Q: What is the target, and where is its site?

A: It is a phosphohistidine phosphatase from Cytophagales. The site is mostly loops, with some helix and strand, and mixes charged and hydrophobic side chains.

Q: The target sequence is: MKKLFLLRHAQTEGYSLSNPDSKRKLTEHGIQDAMRLGQLLHEENFEVDKIVSSVAIRAQTTARLIANGMKYPPSQIQIEEDLYQCSEVDLLRFINQIDDNSINNLFLVNHNPAVSALIYLLAEKDYGFLSPCSLVIFSFDVENWTEITRGSGTVEEIRVPENGFEVVAL

The starting minibinder is: SKEFQKYVLEVILIQLKEAIEKGIKVNKDDYLEMLSEAGLPKEHLEKAIVYLERFEKAINSGDIEEAEKVFEEFEKFANKLMEELS

Predicted complex (target, then binder):
């Protein structure tokens, strides 16, 4: 069984025409959300074998805050340039290329629209756009990451900051 | 890249159409963030802001007829832009 923890990065500074680039930082609220999620995942005994983030500062900062709360070594976070400005097909391709058998629980920090589109692709059910710092946990009844395809995922949990990361009814 | 910009525009069109069909409220800043992150040039973002603000106001107030009108105008803008990106 493989599990995917799919997260949209935490809240960032408001969009502005003067600074629309990969360097936008998390708001104080976004930092608090990521810290709270990381601590909650630790307290509830979630285990993660690998954390992967895009190169965007907002994604890396979100990943580091979650890793710190989970007691996952931040230096072991995998940063992927190709996961910035990518589609859900690109995300799936990355997942399919994982050949390390020690990875059973993958945590992926990324961006809309790709994360929301990937959820639709994997579950074949519309959960809408994820809000910042919202987590979807998938399970897959497969032995290898290469077997993950359209419709192969079961949504186990959805956690959103708006309700303090309580399990959302599916 | 121009390919990713086209992808993001296509996803936004689908989502806005679905919002009309299902009566779903939207937040324009989500779409503007996606377009900006895709690297859409500033002059195109400025035009997109106008359309998306009008759409948000219409759909969130329940004015479906106005939302449909604005969607058609935005769709024409997006299609023309996607042709330029090809």
């Amino acid at each position: 069984m493989k599990k995917l923890f799919l997260l949209r990065h935490a809240q960032t500074e408001g969009y502005s025409l003067s600074n629309p680039d990969s360097k936008r930082k998390l708001t104080e609220h976004g930092i608090q959300d990521a810290m709270r999620l990381g601590q909650l995942l630790h307290e509830e005994n979630f285990e993660v074998d690998k954390i992967v983030s895009s190169v965007a500062i907002r994604a890396q900062t979100t990943a580091r805050l979650i890793a710190n709360g989970m007691k996952y070594p931040p230096s072991q976070i995998q940063i992927e340039e190709d996961l910035y400005q990518c589609s859900e097909v690109d995300l799936l391709r990355f997942i399919n290329q994982i050949d390390d058998n020690s990875i059973n629980n993958l945590f992926l920090v990324n961006h809309n629209p790709a994360v929301s589109a990937l959820i639709y692709l994997l579950a074949e059910k519309d959960y809408g756009f994820l809000s910042p710092c919202s987590l979807v946990i998938f399970s897959f009844d497969v032995e290898n990451w290469t077997e993950i395809t359209r419709g192969s995922g079961t949504v186990e949990e959805i956690r959103v900051p708006e309700n303090g990361f309580e399990v959302v009814a599916l | 890249s121009k390919e990713f910009q086209k992808y993001v525009l296509e996803v936004i069109l689908i989502q806005l159409k679905e919002a009309i069909e299902k009566g779903i409220k939207v937040n324009k800043d989500d779409y503007l963030e996606m377009l900006s992150e895709a690297g859409l040039p500033k002059e195109h973002l400025e035009k997109a802001i106008v359309y998306l603000e009008r759409f948000e106001k219409a759909i969130n107030s329940g004015d479906i007829e106005e939302a449909e009108k604005v969607f058609e105008e935005f769709e024409k803008f997006a299609n023309k832009l996607m042709e330029e990106l090809s």

How are mutations judged?

A: Each candidate is built on the best design so far and compared with it. All structures and binding changes are computer predictions, not measurements. Mutated residues are the binder's, and the partners they touch are the target's.

Q: F4, in the binder's first helix, rests against Q85 and C86. What does F4Y do?

A: Computed binding goes up, and the mutation is kept. Tyrosine touches the same residues, so the contacts don't explain the gain, though its hydroxyl may suit this fairly polar loop.

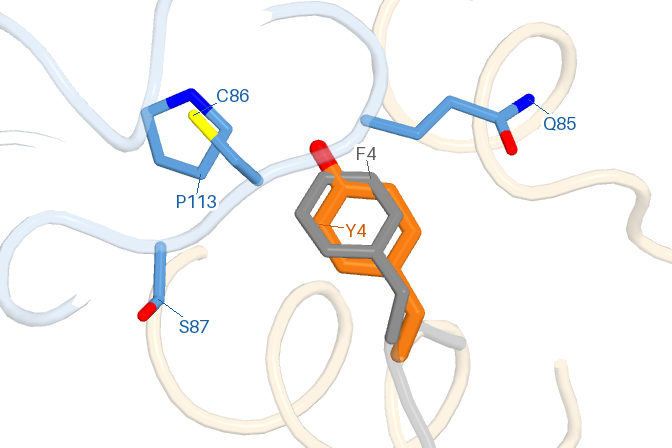
F4Y near target Q85, C86 and S87, with the old side chain gray, the new one orange and target residues blue. Each close-up shows one of several predicted models, with close polar atoms joined by dashes; only those that persist from model to model count as bonds in the text.

Q: M34, in the second helix, touches N112, P113 and F129. What about M34V?

A: It is predicted to strengthen binding and carries forward. Valine reaches the same partners, and binder E33 gains a hydrogen bond to T12. A compact side chain may fit more easily here.

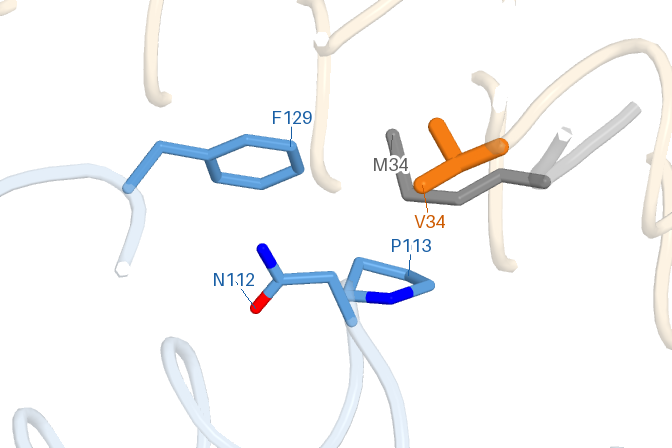
M34V beside target N112, P113 and F129.

Q: In the first helix, I14 has no lasting contact, and E18 lies against D126. How do I14R and E18F fare together?

A: Predicted binding is stronger, so both stay. F18 lies on D126 and G128, while R14 finds no steady partner. Removing an acid from beside another acid probably helps, but neither mutation appears alone.

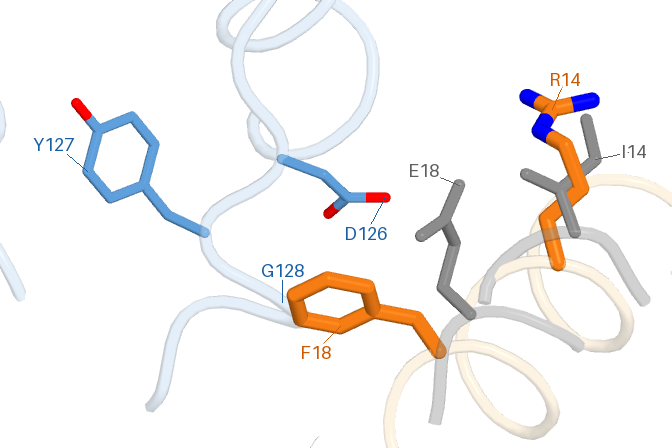
I14R and E18F with target D126, Y127 and G128.

Q: E37, in the second helix, forms salt bridges with R24 and R58, sits near D21 and hydrogen-bonds to Q85 through its backbone. What happens with E37R?

A: Computed binding goes down sharply, and E37 stays. Arginine touches Y84 and H111 and bonds to the backbone of Y84 and N112, but the salt bridges vanish. Its positive charge beside R58 is a likely cost.

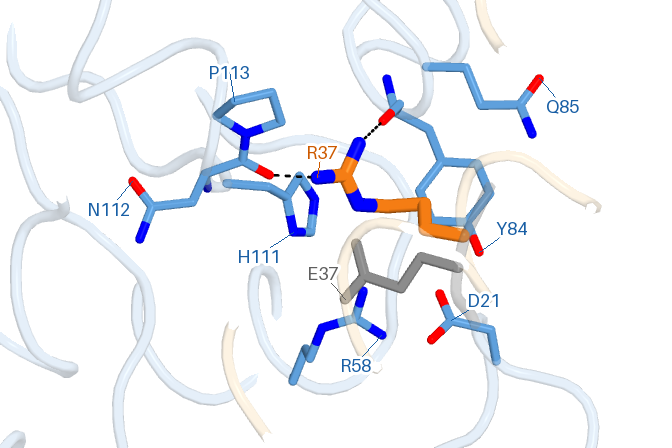
E37R among target D21, R58, Y84, H111 and N112.

Q: Binder Q15 touches G128 and F129, bonding to the latter's backbone. What if Q15G is paired with E37D at that salt-bridging position?

A: Predicted binding is about the same, and neither is adopted. G15 loses those contacts, while D37 keeps both salt bridges and no longer crowds D21. Both mutations may be harmless, or they may cancel.

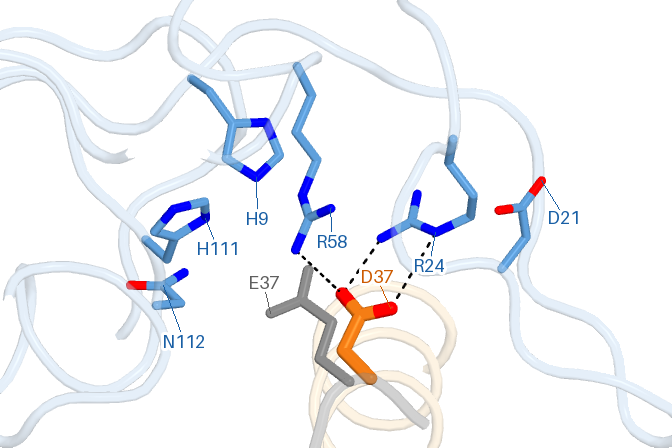
E37D near target D21, R24 and R58.

Q: Binder V8 rests on P113, and E46, in the third helix, on L17. What comes of V8I with E46K?

A: The pair is computed to be unfavorable and is dropped. I8 still touches P113, but K46 has no steady partner. Either the lost L17 contact or the extra bulk against P113 could be responsible.

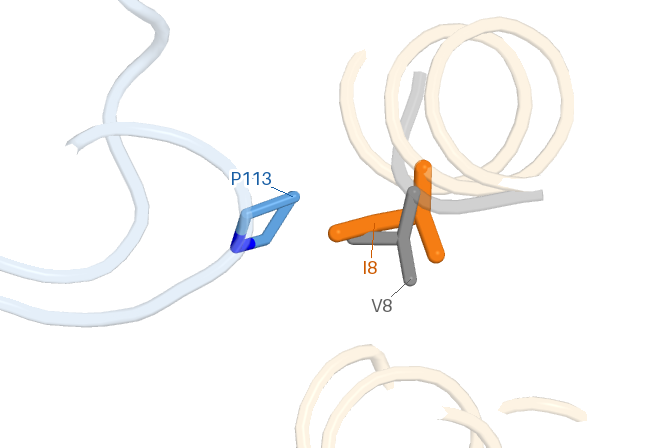
V8I against target P113.

Q: E33 forms salt bridges with target R8 and R24 and a hydrogen bond with T12. What does E33D do?

A: Computed binding hardly moves, and E33 remains. The shorter aspartate holds only the R24 bridge, which suggests that the other links are dispensable.

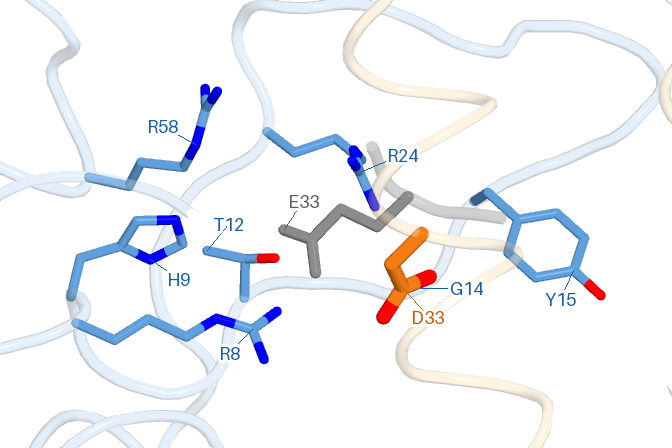
E33D with target R8, T12 and R24.

Q: D30, in the second helix, pairs with target R8 and touches F129, while E37 pairs with R24 and R58. What about D30K with E37Y?

A: Predicted binding is weaker, so both are discarded. K30 bonds to the F129 backbone, and Y37 lies against target Y15, D21 and R24. Both positions lose their salt bridges, and binder E33 loses its bridge to R24. The new contacts apparently don't compensate.

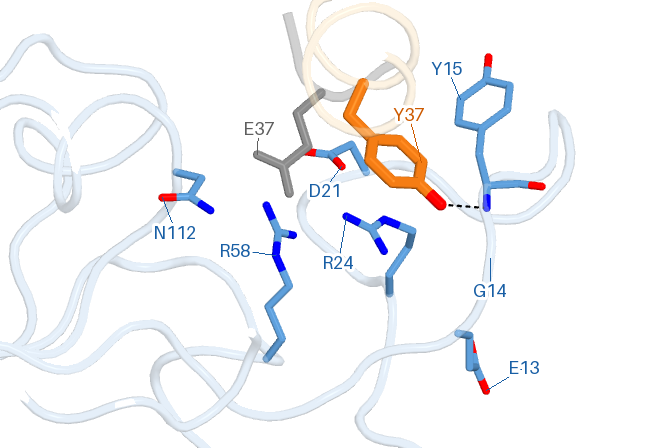
E37Y near target Y15, D21, R24 and R58.

Q: Y4 covers Q85 and C86. How does Y4T fare?

A: The predicted effect is strongly negative, and Y4 stays. Threonine makes no lasting contact. It has a hydroxyl too, so the ring's size and reach seem to be what matters.

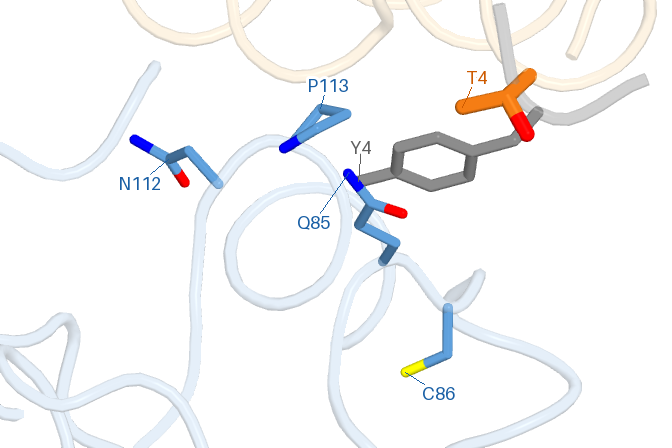
Y4T beside target Q85 and C86.

Q: Y7, a helical turn further on, touches S87 and P113 and hydrogen-bonds to the side chain and backbone of E88. What does Y7A do?

A: It is predicted to weaken binding greatly and is rejected. Alanine reaches none of these partners. Tyrosine probably anchors the helix by combining ring packing with hydrogen bonding.

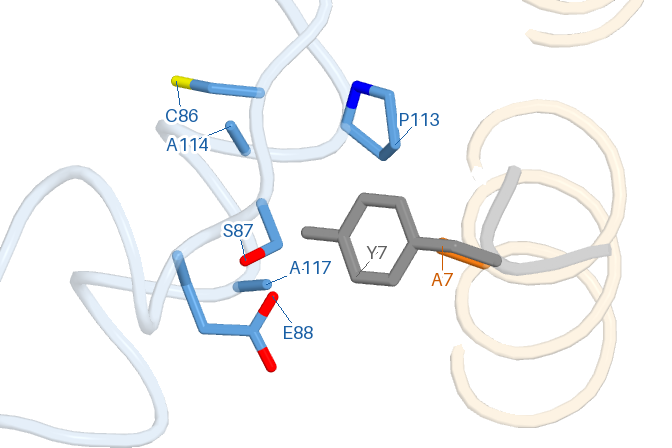
Y7A with target S87, E88 and P113.

Q: L32, in the second helix, leans on target Y15. What about L32I?

A: Predicted binding is essentially unchanged, and L32 stays. Isoleucine touches the same ring, so either hydrophobic shape seems to serve.

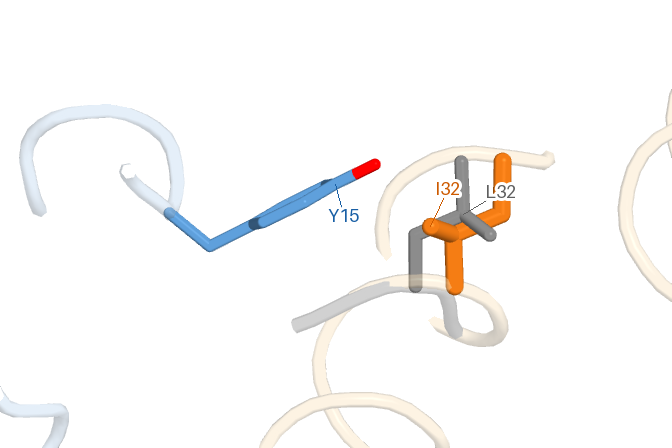
L32I next to target Y15.

Q: V34 touches N112 and P113, and E37 still sits between the arginines and D21. What follows from V34S with E37M?

A: The combination is computed to be favorable and becomes the best design so far. S34 hydrogen-bonds to the N112 backbone. M37 gives up the salt bridges but nestles against D21, Y84, Q85 and H111, keeping the backbone bond to Q85. A neutral, flexible chain may fill this spot without repelling D21 or R58, though the credit can't be split between the mutations.

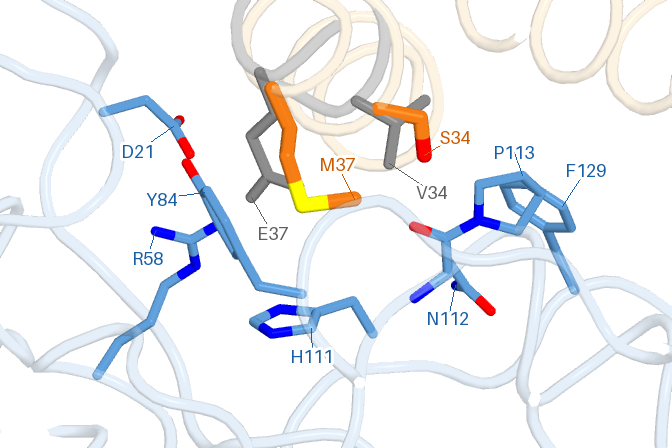
V34S and E37M among target D21, R58, Y84, H111 and N112.

Q: V11, in the first helix, touches P113, while L81, in the fourth, has no steady target contact. How do V11K and L81V fare?

A: Computed binding goes down steeply, and neither is kept. The binder shifts: K11 pairs with D126 and touches F129, and binder Y4 leaves Q85 and C86. V81 still has no target partner. Either the lysine or altered packing within the binder could drive the shift.

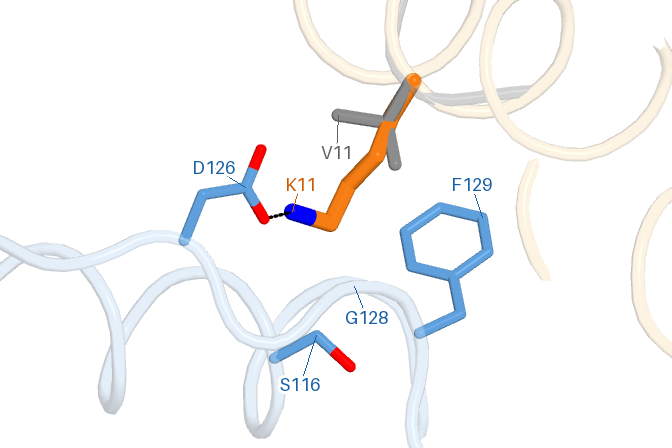
V11K near target D126 and F129, with the old binder laid onto the new pose.

Q: With V11 on P113 and Q15 on G128 and F129, what does V11K do alongside Q15G?

A: The predicted effect is positive, and both are kept. Here K11 forms a salt bridge with E88 and lies along P113 and A117. G15 only grazes F129, and binder R14 gains a bridge to D126. Complementing these acids plausibly helps. The contrast with the previous candidate suggests that the lysine's effect depends on the accompanying mutation.

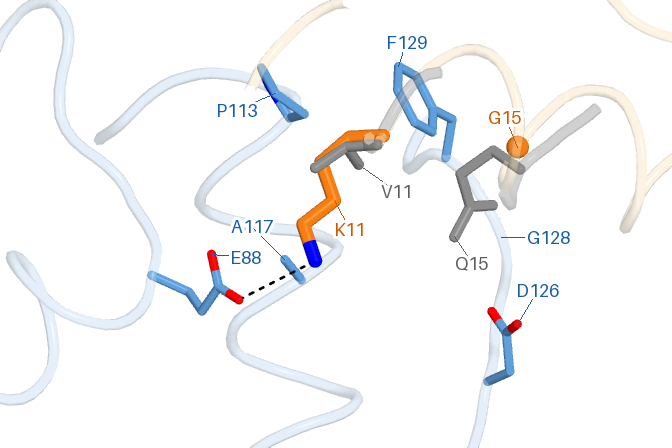
V11K and Q15G with target E88, P113, A117, D126 and F129.

Q: In the first helix, E10 has no lasting partner and I12 touches F129. What about E10R with I12V?

A: Predicted binding is much weaker, and the pair is dropped. Neither new residue holds a target contact, and the binder shifts, taking Y4 off Q85 and C86. Lost packing on F129 may contribute, but so may the charge reversal.

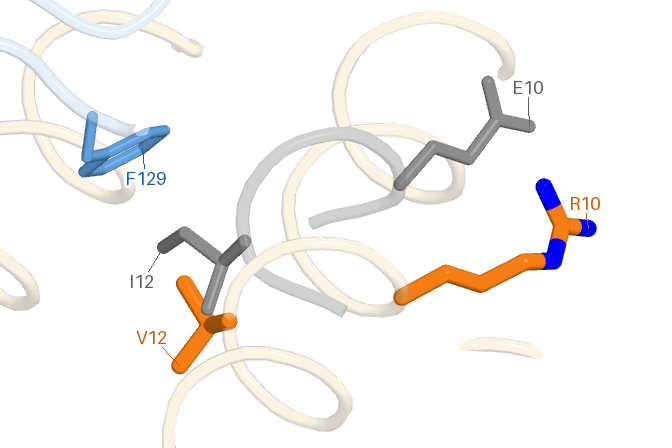
E10R and I12V with target F129.

Q: Which design is best overall?

A: The candidate that adds V11K and Q15G. Relative to the start, it also carries F4Y, I14R, E18F, M34S and E37M. Its predicted binding is far stronger, and its interface is modelled with confidence.

Its sequence is: SKEYQKYVLEKILRGLKFAIEKGIKVNKDDYLESLSMAGLPKEHLEKAIVYLERFEKAINSGDIEEAEKVFEEFEKFANKLMEELS

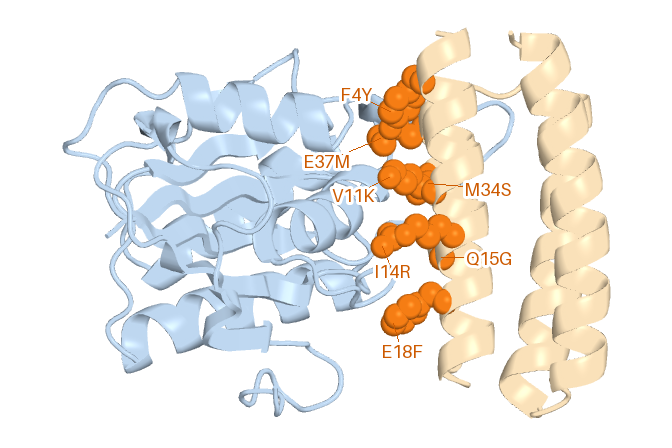
The final complex, with the target pale blue, the binder pale orange and side chains that differ from the start as orange spheres.

Q: What does this target want from a binder?

A: The predictions most clearly favor tyrosines at binder positions 4 and 7, covering target Q85 to E88 and P113. They also favor a compact residue at 34. Evidence from paired mutations supports methionine at 37, lysine at 11 facing E88 with glycine at 15, and arginine at 14 with phenylalanine at 18 near D126. The best design retains hydrophobic residues at 12 and 32, against target F129 and Y15, and acids at 30 and 33, facing target R8 and R24.

The predictions argue against shrinking either tyrosine, placing arginine at 37, trading away the acids at 30 and 37 together for lysine and tyrosine, or making changes that pull binder Y4 off its loop.